Substitutions in a nanobody directed at NADH-quinone reductase

The target is a protein from Colwelliaceae annotated as NADH-quinone reductase, and the sequence used here may be just one domain of it. The binder is a nanobody (VHH) of 118 residues.

Target sequence: MDLTIKSFEGNIYLITENGAIVTGKDNNPLRFDSISEIKEYYRGNMPDRVSLEQHTPYDEMCGLQSSTEPLTLRLQW

Starting nanobody: QVQLVEYGGGSVQAGGYLRLSCVASGSTSNIFVEGWYRQAPGKERELVASISIRGIIDYADSVKGRFTISRDNAKNTVYLQMNSLKPEDTAVYYCAARLLGRGGRVYWGQGTQVTVSS

Co-folded model of the target and the binder:
């Protein structure tokens, strides 16, 4: 399974499994405070690949419509 | 916030059994890990059993094969089935929960006494 971690401002992290958003019992996306919390979530069933997408607010601060892809890093877990 | 209430404690003879329940109310949708801890007099609180949001279960070595944790999501209830009880299992048993995004904070129930007499 391929895990993507989406990082947003304010220590907000969302996750996708094979491109699908992971939700809780109320069908809202699960929100994590840190990558460490996400790693603990997968303890005992680690994903095959982990990628981190970093979303920056600075594109909006420059008055530009953001057309740039978020920064993506592959993580070793 | 989440509130936790324990049920099912009491006194039993060695070799007996008890079933504890922990009912969660309030903000339960983001419970990340929940489980049971115990504290005997003069000892530190120790993990007995836990179950994560993904269903990963952990047991203390001292209870493996005797205790079983289970969860009923429809009732927001976690159970601890305690079989083959020993005097060493005598303790106050606490339900505990950790919610996603709360900085690792643990929320505790009030505790229920379990006493196993020989």
């Amino acid at each position: 399974m391929d895990l993507t971690i989406k990082s947003f401002e304010g220590n907000i992290y969302l996750i996708t499994e094979n491109g699908a958003i992971v939700t809780g019992k109320d069908n809202n996306p699960l929100r994590f405070d840190s990558i460490s919390e996400i790693k603990e979530y997968y303890r005992g069933n680690m994903p095959d690949r982990v990628s981190l997408e970093q979303h920056t607010p600075y594109d909006e601060m420059c008055g530009l419509q953001s057309s740039t892809e978020p920064l993506t890093l592959r993580l070793q877990w | 916030q989440v509130q936790l209430v324990e049920y099912g404690g009491g006194s039993v003879q060695a070799g007996g059994y008890l079933r504890l329940s922990c009912v969660a109310s309030g903000s339960t949708s983001n419970i990340f890990v929940e489980g049971w801890y115990r504290q005997a007099p003069g000892k530190e609180r120790e993990l007995v059993a836990s179950i994560s949001i993904r269903g990963i279960i952990d047991y203390a070595d001292s209870v493996k094969g005797r205790f079983t944790i289970s969860r009923d999501n429809a009732k927001n209830t976690v159970y601890l089935q305690m079989n083959s009880l020993k005097p060493e299992d005598t303790a106050v048993y606490y339900c505990a929960a950790r919610l996603l995004g709360r900085g690792g904070r643990v929320y505790w129930g009030q505790g229920t006494q379990v006493t196993v007499s020989s």

The site combines a helical face of the target, bearing E37, E40, Y41 and Y42, with loops that include K25, L30 to D33, and R43 to N45. It offers charges, aromatic rings and backbone groups close together. Numbering is sequential along each chain and follows no antibody scheme.

Every structure and outcome here is a computed view of the interface, not a laboratory measurement. Each candidate is built from the incumbent, the best design so far, and is compared with it.

1. R98N replaces a CDR3 arginine that forms a salt bridge with target E40. The predicted affinity class for R98N is severely compromised. The candidate has no reliable bound position. Asparagine is shorter and uncharged, so loss of the ion pair is the likely cause. The starting design remains the incumbent.

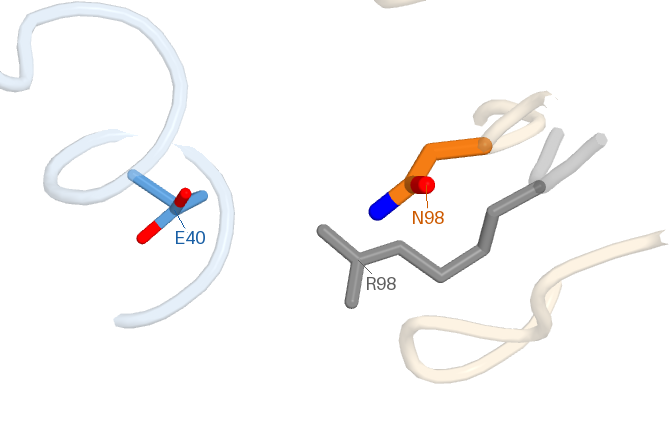
R98N beside target E40, with the old side chain gray, the new one orange and target residues blue. Here and below, any dashes link polar atoms that lie close in one sampled model; the description keeps to bonds found in a majority of the models.

2. R54K and D58F in CDR2 accompany G101V in CDR3. Binder R54 pairs with target E17 and lies against Y41 and Y42, binder D58 pairs with target R43, and the backbone of binder G101 hydrogen-bonds to target E37. The trio is expected to weaken binding greatly, and it is discarded. No credible complex emerges. Phenylalanine cannot replace a salt bridge and valine restricts the backbone, but the blame cannot be divided.

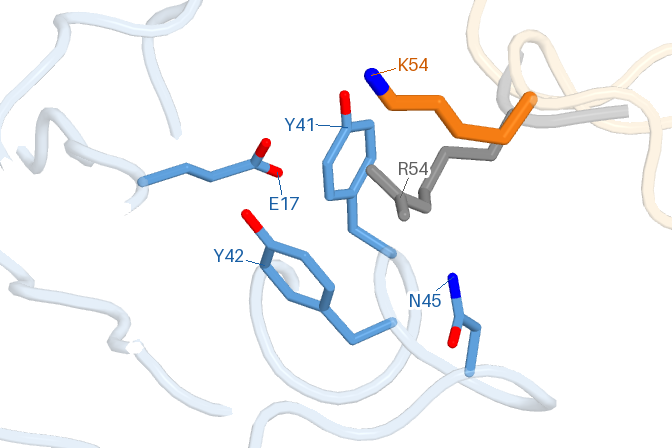
R54K, laid onto the earlier design's pose, with target E17, Y41, Y42 and N45.

3. S29D adds a negative charge in CDR1, where the serine only grazes target K25 and D26. By prediction, S29D probably impairs binding, so the serine stays. The candidate's placement is uncertain. Aspartate could pair with the lysine, but repulsion from target D26 may outweigh that attraction.

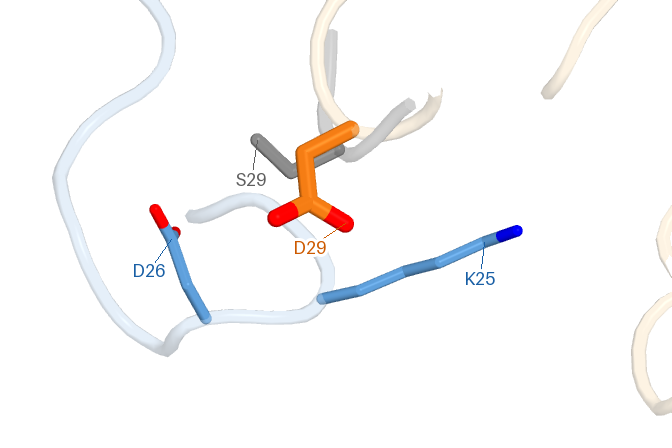
S29D with target K25 and D26.

4. F32L changes a CDR1 phenylalanine that rests against target E37, E40 and Y41. With F32L in place, the modelled binder plausibly binds the target better, and it becomes the incumbent. Leucine keeps the contacts with E40 and Y41 and gives up E37, while binder N30 now meets target L30. A smaller side chain that is still hydrophobic may let CDR1 settle more comfortably against the helix.

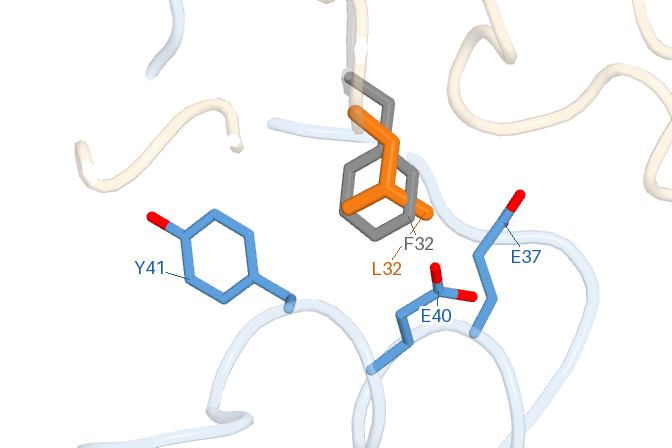
F32L with target E37, E40 and Y41.

5. L32G, I56V and G103E alter all three CDRs. Binder L32 contacts target E40 and Y41, binder I56 brushes target R43, and the backbone of binder G103 hydrogen-bonds to target D33. With these substitutions, the binder may well bind far less avidly in the model, and none is kept. It finds no dependable position. Glycine removes a hydrophobic contact and glutamate brings like charge toward target D33, either of which could contribute.

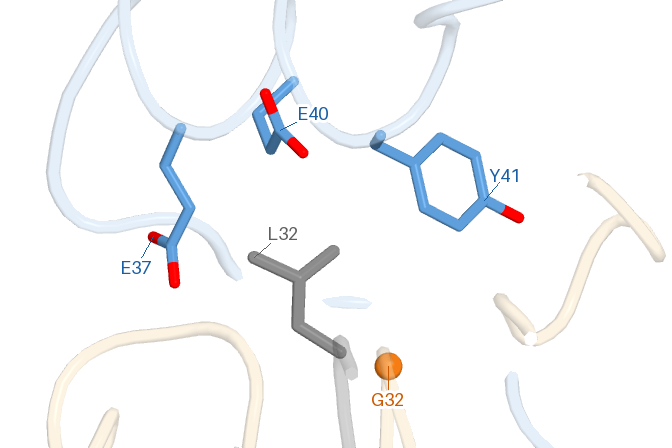
L32G with target E37, E40 and Y41.

6. G101L puts a large side chain on the CDR3 residue whose backbone bonds to target E37. The binder bearing G101L is predicted to engage the target much less tightly than the incumbent does, and it is dropped. There is no trustworthy complex to inspect. Leucine may simply be too bulky where the loop approaches the target so closely.

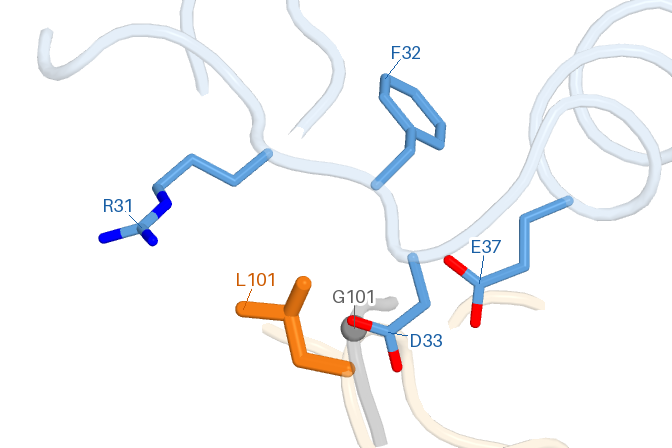
G101L with target R31, F32, D33 and E37.

7. I53L moves the branch point of a CDR2 side chain that leans on target Y41. The computed affinity class for I53L is essentially unaltered. Leucine retains Y41 and also reaches target L30, and binder R54 gains a hydrogen bond to the backbone of target N45. The position seems to accept either aliphatic shape, and additional contacts need not bring an advantage. The incumbent keeps isoleucine.

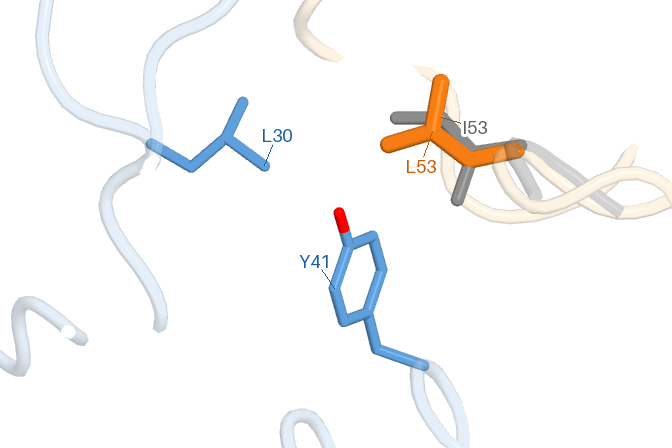
I53L with target L30 and Y41.

8. I56N in CDR2 comes with L99P in CDR3. Both old residues are peripheral, with I56 skimming target R43 and L99 skimming target E37. The pair is expected to improve binding, and both join F32L in the new incumbent. Their own contacts stay marginal, but binder N30 gains a hydrogen bond to the backbone of target K25. Proline may steady CDR3, and asparagine may suit an exposed edge, though neither can be credited separately.

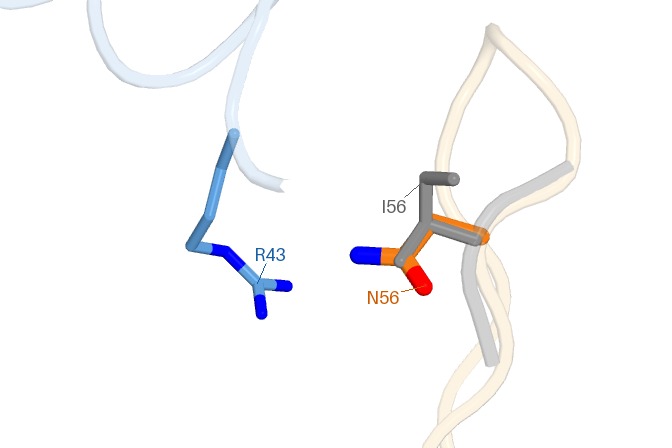
I56N with target R43.

9. G101S adds a small hydroxyl-bearing side chain where the binder backbone bonds to target E37. In the prediction, G101S probably impairs binding severely, so it is not adopted. The serine makes no persistent contact with the target, and the bond to E37 is gone. In this sequence context the loop may sit differently, although the contacts do not reveal why.

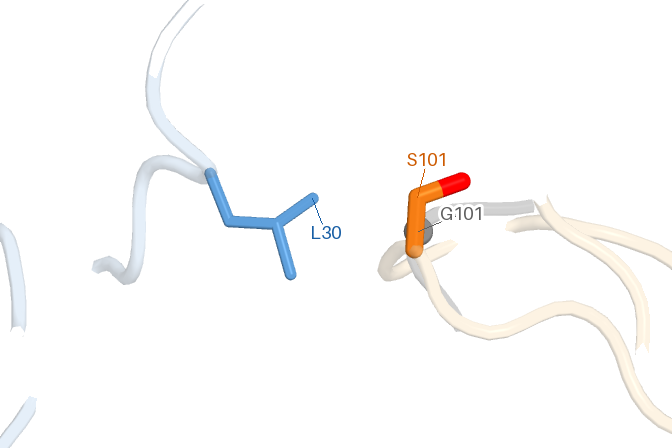
G101S with target L30, showing the old binder laid onto the new pose.

10. L100P replaces the CDR3 leucine nestled against target L30, F32 and E37. With L100P in place, the modelled binder plausibly binds far worse, and the incumbent stands. No convincing binding arrangement appears. Proline has less reach into this largely hydrophobic patch, and directly after binder P99 it may also force an unsuitable loop shape.

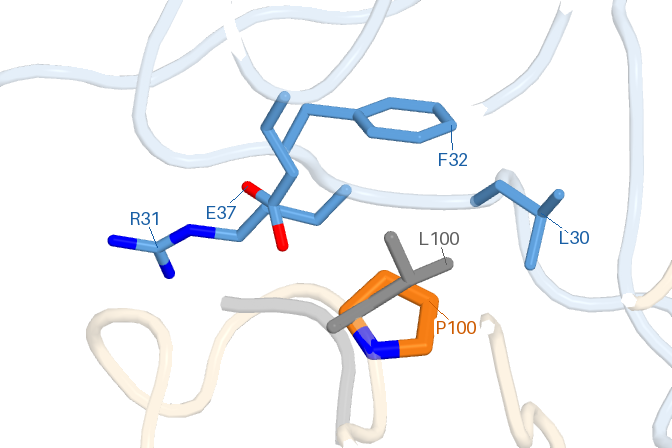
L100P with target L30, R31, F32 and E37.

11. I53L and R54W in CDR2 are combined with R102K in CDR3. Binder I53 touches target Y41, binder R54 lies along Y41 and Y42, and the backbone of binder R102 bonds to target D33. With this set, the binder may well bind much less avidly, according to the prediction, and it is set aside. Its position is unresolved. Since I53L alone was neutral in an earlier background, suspicion falls on the other two, perhaps especially the bulky, rigid tryptophan.

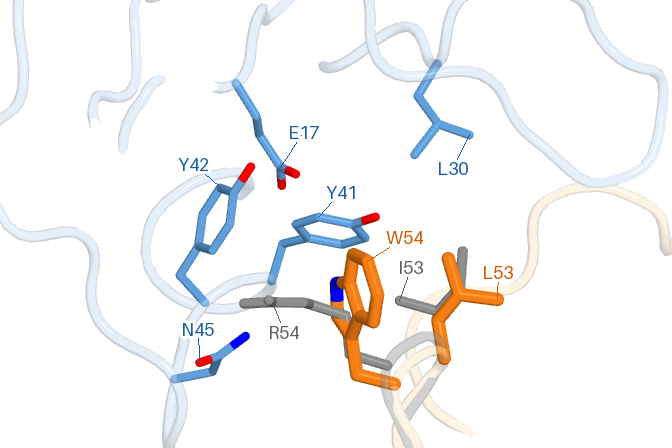
R54W and I53L with target E17, L30, Y41, Y42 and N45.

12. N30H in CDR1 accompanies G103R in CDR3. Binder N30 bonds to the backbone of target K25 and touches L30, while binder G103 bonds through its backbone to target D33. The binder bearing both is predicted to engage far less tightly than the incumbent does, and neither is retained. The model cannot place it with assurance. Although arginine complements D33 in charge, either larger residue could disturb a close backbone contact.

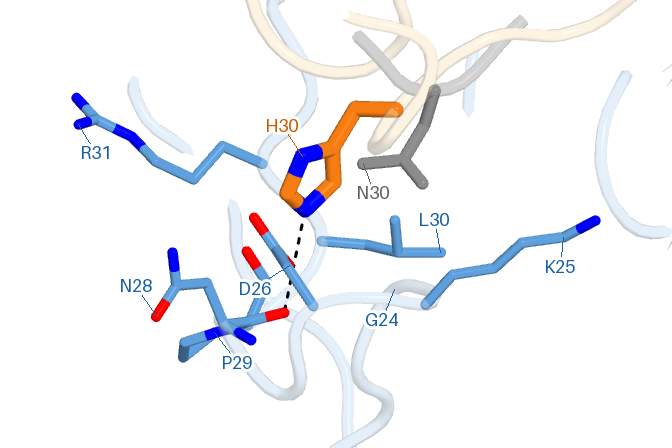
N30H with target K25, L30 and neighboring residues.

13. R54Q and L100Y change two contact residues, the arginine on target Y41 and Y42 and the leucine on target L30, F32 and E37. The predicted affinity class for the pair is heavily compromised, leaving the incumbent in place. No well-defined complex forms in the model. Glutamine lacks the positive charge that can favor aromatic rings, and tyrosine may overfill the leucine's space, but the effects are not separated.

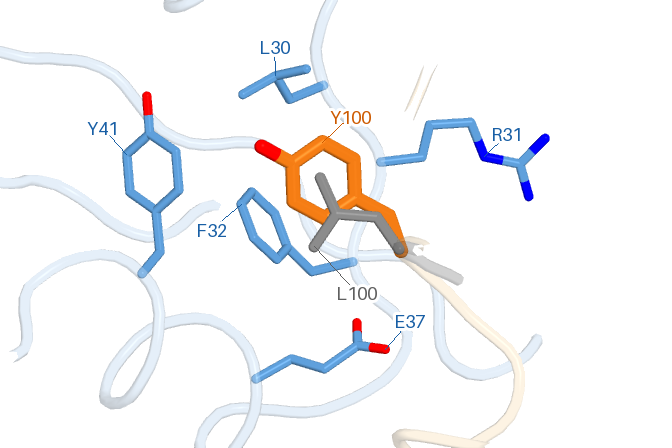
L100Y with target L30, R31, F32, E37 and Y41.

14. L100N and G101H alter adjacent CDR3 residues, the leucine against target L30, F32 and E37 and the glycine bonded to E37. Together they are expected to weaken binding sharply, and they are rejected. The bound geometry is uncertain. Asparagine puts a polar group on a hydrophobic patch and histidine adds a ring in close quarters, so either could be responsible.

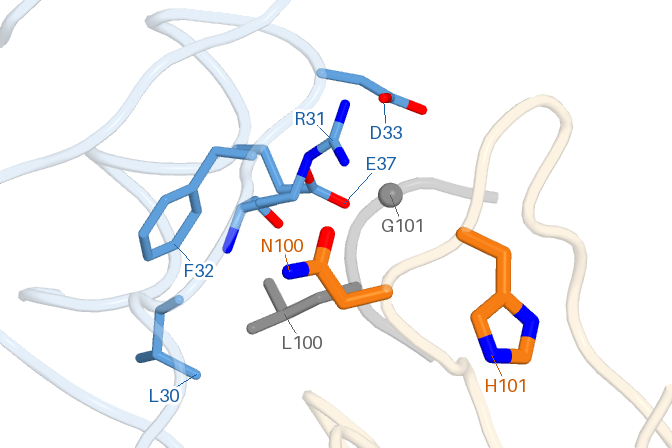
L100N and G101H, laid onto the earlier design's pose, with target L30 to D33 and E37.

15. N30W enlarges the CDR1 residue that contacts target L30 and the backbone of K25. N30W probably impairs binding greatly, on this prediction, and asparagine stays. The candidate lacks a believable docked position. Tryptophan could in principle cover a leucine, but this result, like that of the candidate containing N30H, suggests little room for a ring beside the target loop.

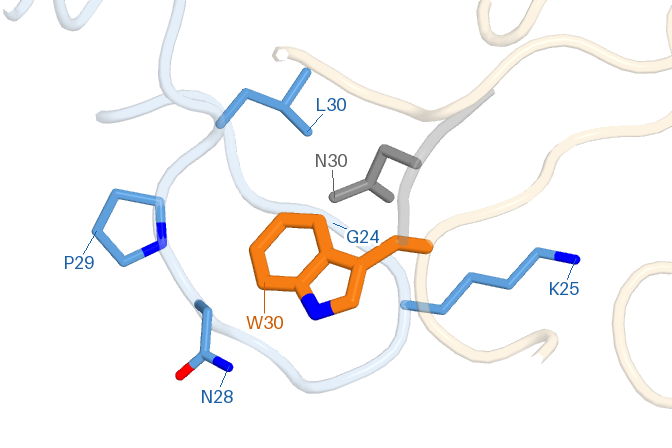
N30W with target G24, K25, N28, P29 and L30.

16. L32V and R54K are conservative substitutions, at the leucine touching target E40 and Y41 and the arginine touching target Y41 and Y42. With both in place, the modelled binder plausibly binds much worse, and the incumbent is unchanged. No reliable placement results. Valine has less reach than leucine, and lysine lacks arginine's flat guanidinium group, so preserving chemical class may not preserve the fit at one or both positions.

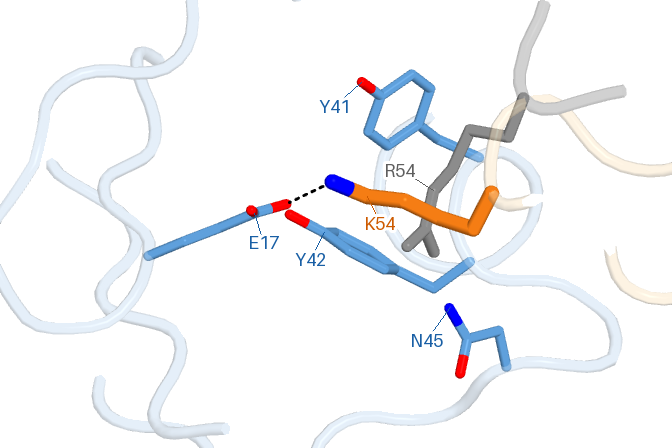
R54K with target E17, Y41, Y42 and N45.

17. S29L and R98T replace a CDR1 serine in glancing contact with target K25 and the CDR3 arginine paired with target E40. With these two, the binder may well bind far less avidly in the model, and both are abandoned. It has no settled position on the target. Removing the salt bridge would be consistent with R98N, although S29L may also contribute.

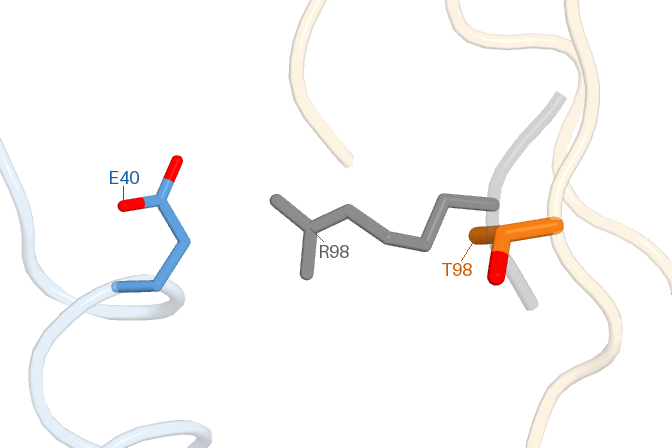
R98T, laid onto the earlier design's pose, with target E40.

18. V33R in CDR1 joins G101S and R102Q in CDR3. Binder V33 scarcely reaches target E40, while the backbones of binder G101 and R102 bond to target E37 and D33, respectively. The binder bearing all three is predicted to engage the target more tightly than the incumbent does, and it takes over. Binder R33 forms a salt bridge with target E40, despite sitting near the like charge of target R43. Binder S101 keeps the backbone bond to E37 and adds hydrogen bonds to the backbones of target R31 and F32. Binder Q102 only brushes D33, and binder N30 and N76 lose their hydrogen bonds to target K25. Because G101S alone fared poorly, its companions presumably allow a loop position that suits serine, though their separate roles are unknown.

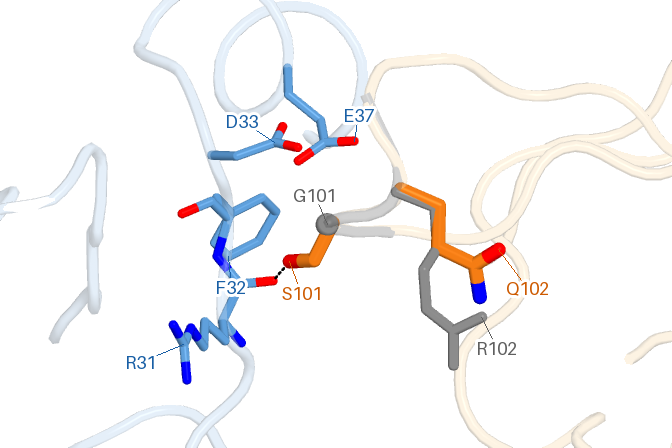
G101S and R102Q with target R31, F32, D33 and E37.

The last candidate is the best overall, carrying F32L, V33R, I56N, L99P, G101S and R102Q. It is predicted to bind far better than the starting nanobody, with moderate confidence in the modelled interface.

Final nanobody: QVQLVEYGGGSVQAGGYLRLSCVASGSTSNILREGWYRQAPGKERELVASISIRGNIDYADSVKGRFTISRDNAKNTVYLQMNSLKPEDTAVYYCAARPLSQGGRVYWGQGTQVTVSS

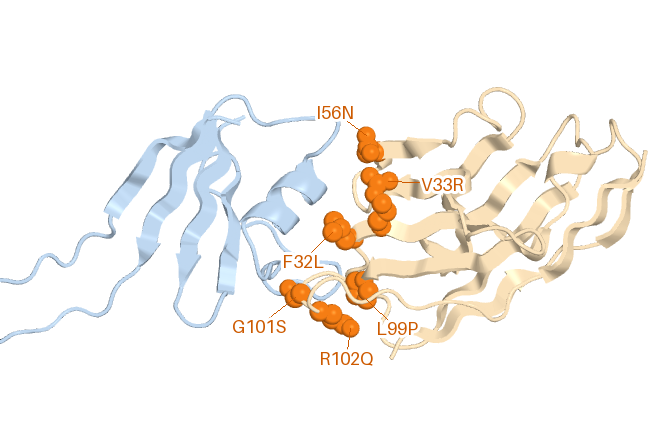
The whole final complex, with the target pale blue, the binder pale orange and side chains that differ from the start as orange spheres.

The predictions favor a binder that covers the target's aromatic residues and complements the nearby charges. Target Y41 is met by leucine at binder position 32 and isoleucine or leucine at 53, while binder R54 spans Y41 and Y42. Target L30, F32 and E37 suit leucine at binder position 100. Target E40 appears to want a long, positive partner: the final design supplies R33, and also retains R98, whose replacement fared badly in earlier backgrounds. Binder D58 answers target R43.

Close backbone contacts appear to favor small residues, with glycine at binder position 103 and, at 101, either glycine or serine accompanied by R33 and Q102. The predictions argue against bulky side chains at binder positions 30 and 101, aspartate at 29 and proline at 100. Other replacements at 32, 54, 58, 100 and 103 also warrant caution, although they were tried only in combinations.